The target is a hemerythrin-like metal-binding protein from Propionivibrio.

Target sequence: MDMQLAEWSDKLEFGLPRIDSQHKQLFDLAATFAGNGDQIRVMKSLVMLSNYAKVHLRDEEEMLASLKYPELEAHKRLHAEFKDMLIKLLDNARQLSLDEIAKEVQYLIYGWFYNHIMQADVEYVPWVRTHSLKALG

Starting minibinder sequence: MSKKAVKILRRLVDKARRLIDSGDFDVDDIEELLEDAEKFFESEEKDEDDDDDDDDDDDDDEEYIQLLQKDFQYIAILLLEKLLNN

Co-folded model of the target and the binder:
Amino acid sequence: MDMQLAEWSDKLEFGLPRIDSQHKQLFDLAATFAGNGDQIRVMKSLVMLSNYAKVHLRDEEEMLASLKYPELEAHKRLHAEFKDMLIKLLDNARQLSLDEIAKEVQYLIYGWFYNHIMQADVEYVPWVRTHSLKALG
Amino acid sequence: MSKKAVKILRRLVDKARRLIDSGDFDVDDIEELLEDAEKFFESEEKDEDDDDDDDDDDDDDEEYIQLLQKDFQYIAILLLEKLLNN
């Protein structure tokens, strides 16, 4: 499970505008961690990133649940791994320099979350396309 | 300046403690805490340019202010972790 680090690019788009926009916003928030500023501003950025990630993961899970995605519980377990990594970053943040925090955020988003999109989110796309049309009529 | 700074920081720490103890808060509460802290630290940065140097009392207050800042940051992290687990 080697993690490839990547910035946002159009190859991450699934053609699901709400999901694509939320995925891009996570990368945009990660880009705000430049390794400078002050501790309070970095804390504000961590709150923004953490809350947006929480809301995005919940929205995605609710969408998949509404479409009865068969692998939803396995997908939720991957989301739990992300939350655990984010909590561990927060636990360590008081001990890290601002540059180290930026690197950890980049590893989390450009590494783990990038690979999550390309390896797990991609798997639900055919289901969503088929069942969104059917459910909406 | 230092006595006023301690009073404001203690209020921020106390507010953060009440939120964590209650368990009844959302992201807006955390953002408000950090907004208040940012305003406080910005005002302290601008005030340092024109003061006389009196280091006995200032040294004791500065050490205590640093402890209060660390307490505030720690509690803010705990609030965010609890938000994520909800």

All structures are models, and every gain, loss or preservation of binding is computed rather than measured.

The first candidate carries V27A in helix 2 of the binder, and predicted affinity decreases. Alanine still touches target N51, as valine does, but binder L80 loses contact with target S50, so the smaller side chain may loosen nearby packing. The starting design remains the parent, the best design so far, on which each candidate is built.

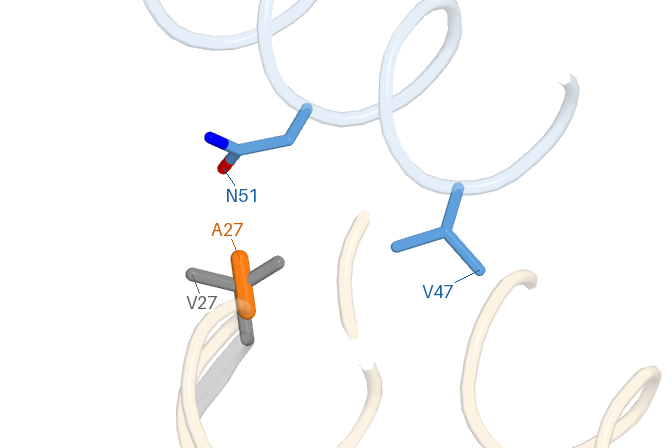
V27A is shown near target V47 and N51, with the old side chain gray, the new one orange and target residues blue. Each close-up shows one of several predicted models, with close polar atoms joined by dashes; some don't hold up in repeat predictions, and the text doesn't count them.

With E31M, also in helix 2, predicted affinity increases. Glutamate only grazes target V47, whereas methionine lies against target K44, V47 and M48. A flexible, nonpolar side chain probably suits this largely hydrophobic patch better than a carboxylate. This candidate becomes the parent.

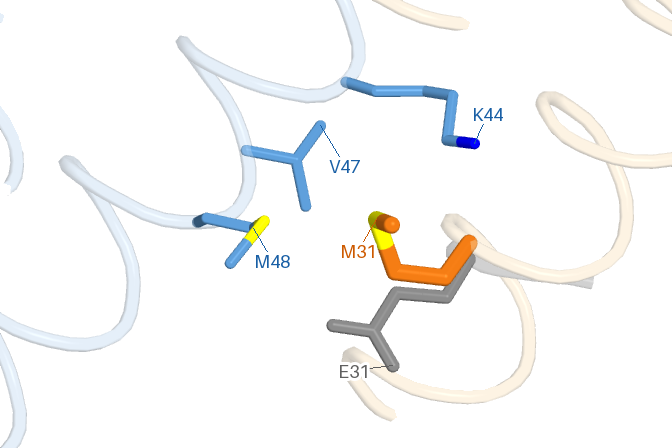
E31M is shown with target K44, V47 and M48.

Combining E81I and L83Y in helix 3 increases predicted affinity. E81 rests on target I87 and L90 and hydrogen-bonds to the backbone of target D91, but also sits near that aspartate's negative charge. Isoleucine gives up the bond, removes the like charge and packs against all three residues. Y83 keeps the backbone hydrogen bond that L83 makes to target K54, while adding packing against target N51 and K54 and a hydrogen bond to N51. Either substitution could explain the gain, and both are carried forward.

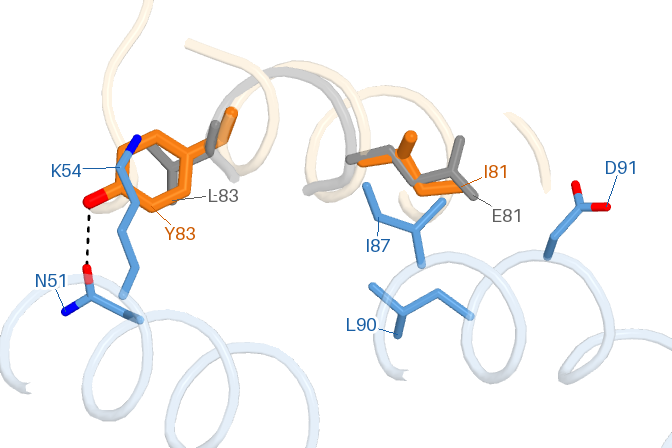
E81I and L83Y are shown with target N51, K54, I87, L90 and D91.

The pair A37G, in helix 2, and Q69I, in helix 3, leaves predicted affinity essentially unchanged. Glycine loses alanine's marginal contact with target I40, which binder F72 now touches. Neither glutamine nor isoleucine at 69 engages the target steadily, so little seems at stake. The parent is retained.

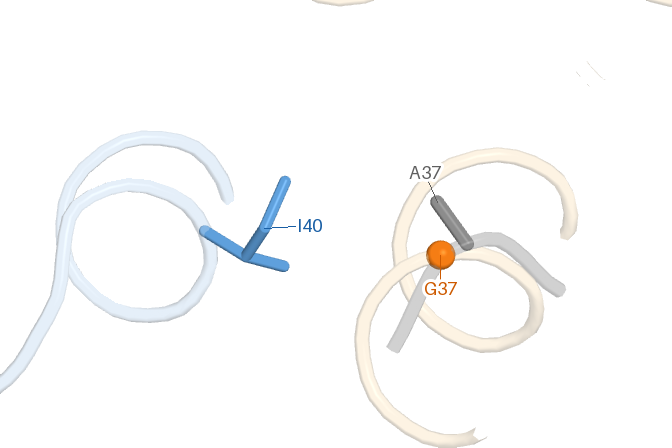
A37G is shown with target I40.

For M31I with E38Y, both in helix 2, predicted affinity decreases. Isoleucine preserves methionine's contacts with target K44 and V47. Tyrosine stays against target I40 but cannot form the salt bridges that E38 makes with target R41 and K44. Binder E35 gains a salt bridge to K44, while binder I81 loses contact with target I87 and D91. Lost charge pairing or altered packing could be responsible, and neither substitution is kept.

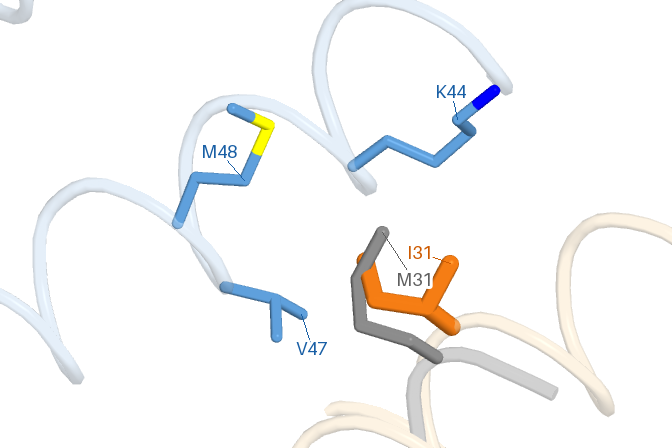
M31I is shown with target K44, V47 and M48.

When E35N in helix 2 is paired with K70Q in helix 3, predicted affinity holds steady. Asparagine replaces a glancing contact with target K44 by a hydrogen bond, and position 70 has no stable target contact either way. An exposed hydrogen bond may add little because water competes for it. The parent stays.

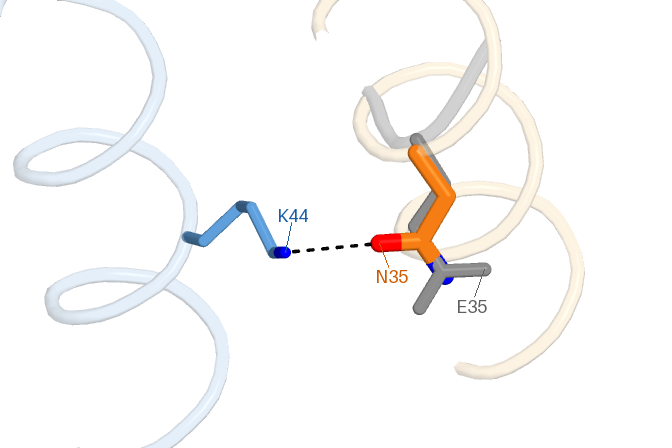
E35N is shown with target K44.

A candidate with V27A and the helix 3 substitution I77L has about the same predicted affinity as the parent. A27 again touches target N51. Leucine keeps isoleucine's contact with target R94 but trades target L90 for A93. The earlier cost of V27A is not apparent, although compensation by I77L cannot be separated from the change of parent. Neither substitution is adopted.

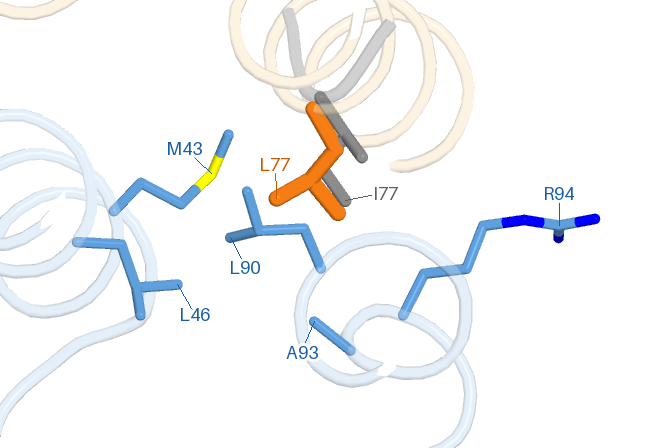
I77L is shown with target M43, L46, L90, A93 and R94.

With V27A and N86Q, the latter at the binder's C-terminus, predicted affinity decreases. Position 27 still meets target N51, and glutamine, like asparagine, only brushes target K54. These contacts do not explain the decline, though V27A is a plausible contributor given its effect alone. The candidate is dropped.

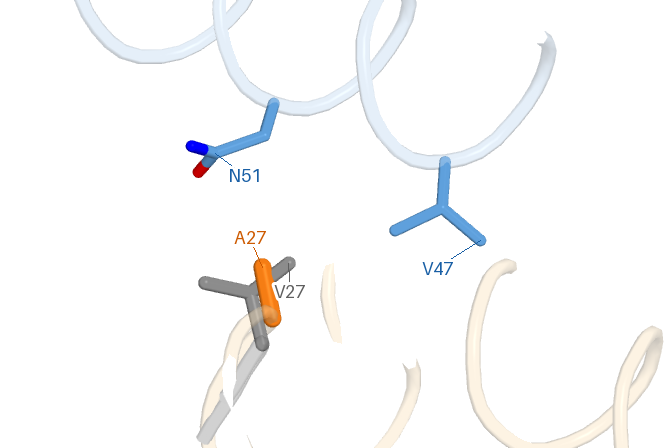
V27A is shown with target V47 and N51.

L34R, in helix 2, decreases predicted affinity sharply. The parent's leucine sits against target M43 and K44, whereas the arginine variant cannot be placed on the target with confidence. A long, positively charged side chain probably fits poorly in a nonpolar contact flanked by target R41 and K44. Leucine is retained.

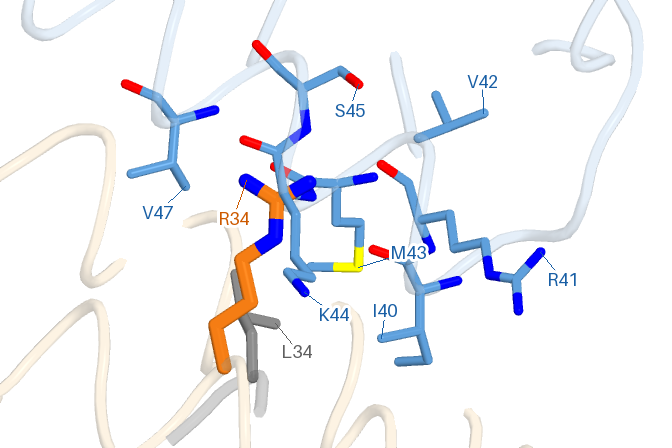
L34R, overlaid on the parent's pose, is shown with target I40, R41, M43, K44 and V47.

Substituting L80I in helix 3 has little effect on predicted affinity. Leucine contacts target L46, V47, S50 and L90. Isoleucine keeps only V47 and L90, and binder L84 loses contact with target K54. Preserving those hydrophobic contacts may be sufficient, but the parent is not replaced.

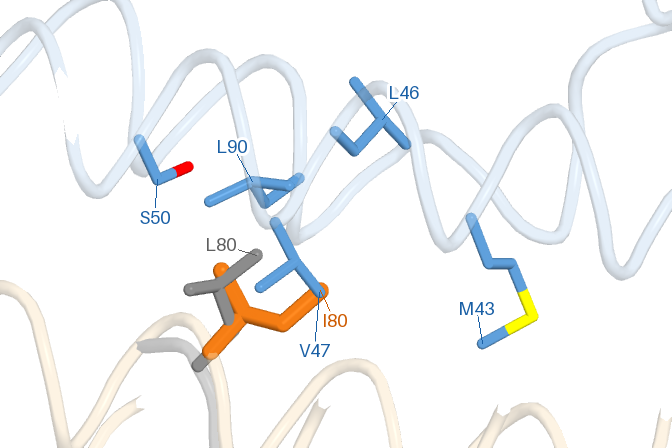
L80I is shown with target M43, L46, V47, S50 and L90.

A37V in helix 2 together with L84F in helix 3 decreases predicted affinity. Valine packs more fully against target I40 than alanine does, and phenylalanine adds target K83 and I87 to leucine's contacts with target S50, K54 and L86. However, binder F41 loses I40 and binder I81 loses I87. The larger side chains may be displacing their neighbors, and neither is kept.

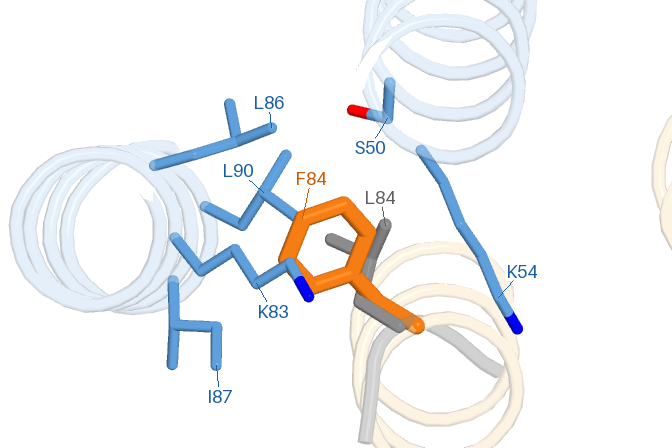
L84F is shown with target S50, K54, K83, L86, I87 and L90.

On its own, E35N leaves predicted affinity about level. The hydrogen bond to target K44 again replaces glutamate's faint contact, and binder L84 gains a backbone hydrogen bond with target K83. These bonds bring no evident benefit, and the parent stands.

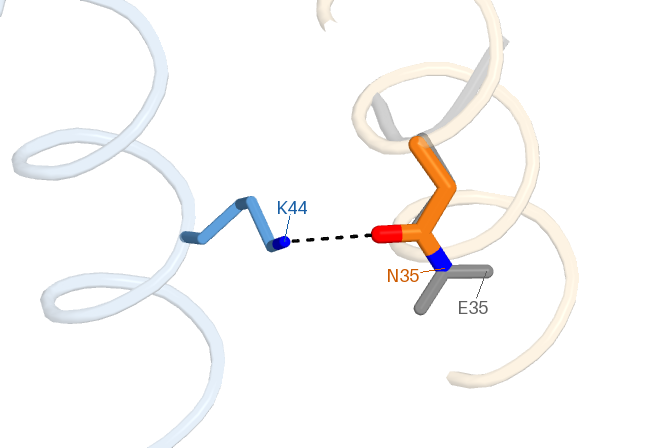
E35N is shown with target K44.

K70Q alone makes no appreciable difference to predicted affinity. Neither lysine nor glutamine holds a target contact, although binder F72 picks up target I40. The charge at position 70 appears unimportant, and the substitution is not carried forward.

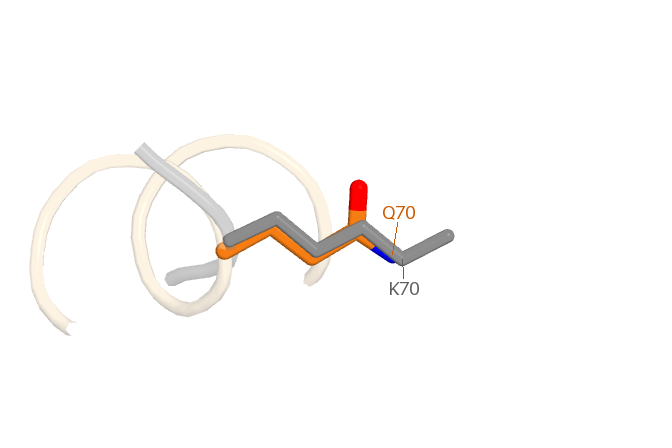
K70Q is shown, with no target residue near enough to draw.

With E42V in helix 2 and Y74R in helix 3, predicted affinity is preserved. Valine loses glutamate's slight contact with target R41. Arginine lies against target R94 as tyrosine does, despite the like charge, perhaps because both side chains can keep their charges in solvent. The parent is unchanged.

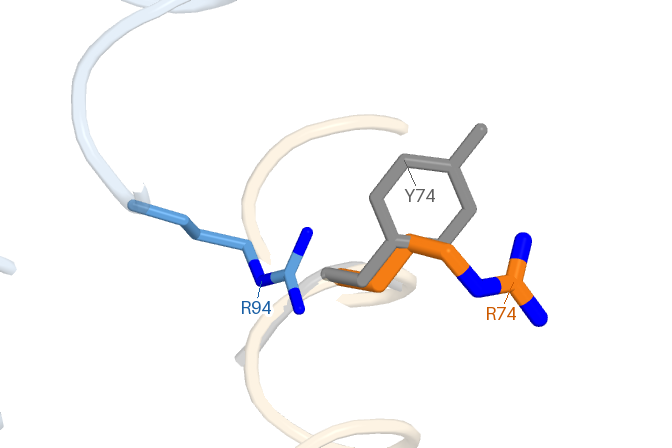
Y74R is shown with target R94.

F41W, in helix 2, yields much the same predicted affinity. Phenylalanine packs against target I40, but the larger tryptophan hardly reaches it, while binder N85 gains a hydrogen bond to target K83. The extra ring offers no apparent advantage, so phenylalanine stays.

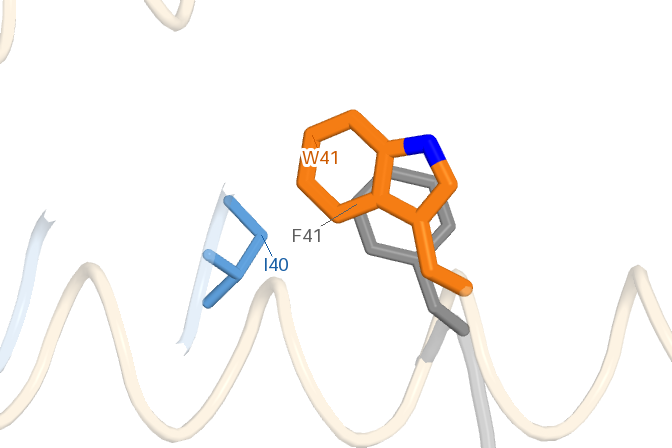
F41W is shown with target I40.

Pairing E38T with N86S leaves predicted affinity similar to the parent's. Threonine gives up glutamate's packing against target I40 and its salt bridges to target R41 and K44, making a hydrogen bond to K44 instead. Binder E35 forms a salt bridge to K44, and serine turns the weak terminal contact with target K54 into side-chain and backbone hydrogen bonds. These gains may offset the losses, or the E38 salt bridges may be dispensable. Neither substitution is adopted.

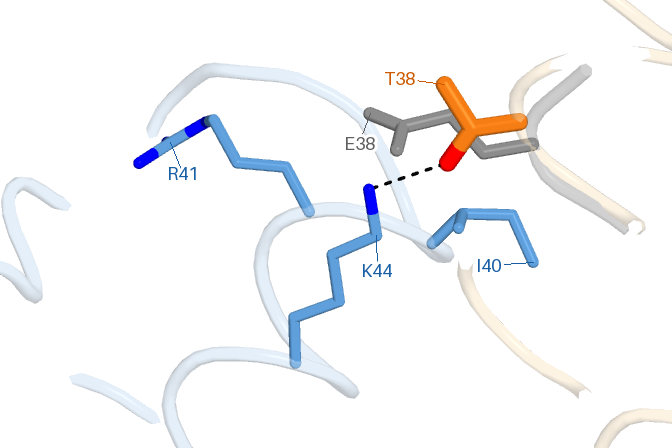
E38T is shown with target I40, R41 and K44.

Under Y74N, predicted affinity is effectively unchanged. Asparagine contacts target R94, as tyrosine and arginine do, suggesting that this position needs no aromatic ring. The parent is kept.

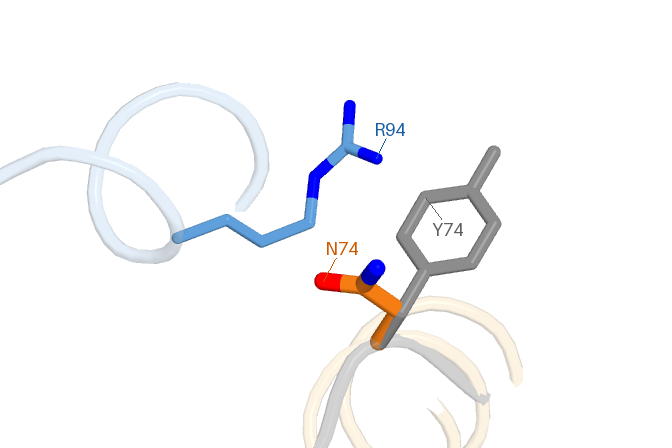
Y74N is shown with target R94.

The best design overall carries E31M, E81I and L83Y. Its predicted affinity exceeds that of the starting design, and its interface is modelled with confidence.

Final sequence: MSKKAVKILRRLVDKARRLIDSGDFDVDDIMELLEDAEKFFESEEKDEDDDDDDDDDDDDDEEYIQLLQKDFQYIAILLLIKYLNN

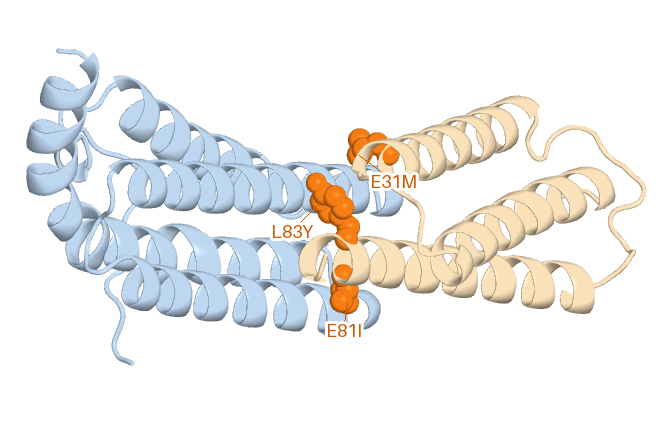
The final complex is shown with the target pale blue, the binder pale orange and side chains that differ from the start as orange spheres.

The predictions favor a binder that covers the target's helical face with moderately sized nonpolar side chains. In binder helix 2, this means leucine at 34 against target M43 and K44, methionine at 31 against target K44 and V47, and preferably valine at 27 beside target N51. In helix 3, it means leucine or isoleucine at 80 against target V47 and L90, with I77 and L84 on either side. Isoleucine at 81 near target I87, L90 and D91 and tyrosine at 83 by target N51 and K54 are favored as a pair. Binder E38 complements target R41 and K44, although threonine is tolerated alongside N86S. Binder positions 35, 41, 42, 69, 70 and 74 accept the replacements tried without predicted benefit.

The clearest thing to avoid is arginine at binder position 34. The models also disfavor M31I with E38Y, the added bulk of A37V with L84F and, less consistently, alanine at 27. Extra hydrogen bonds at the edge of the interface are not in themselves enough to increase predicted affinity.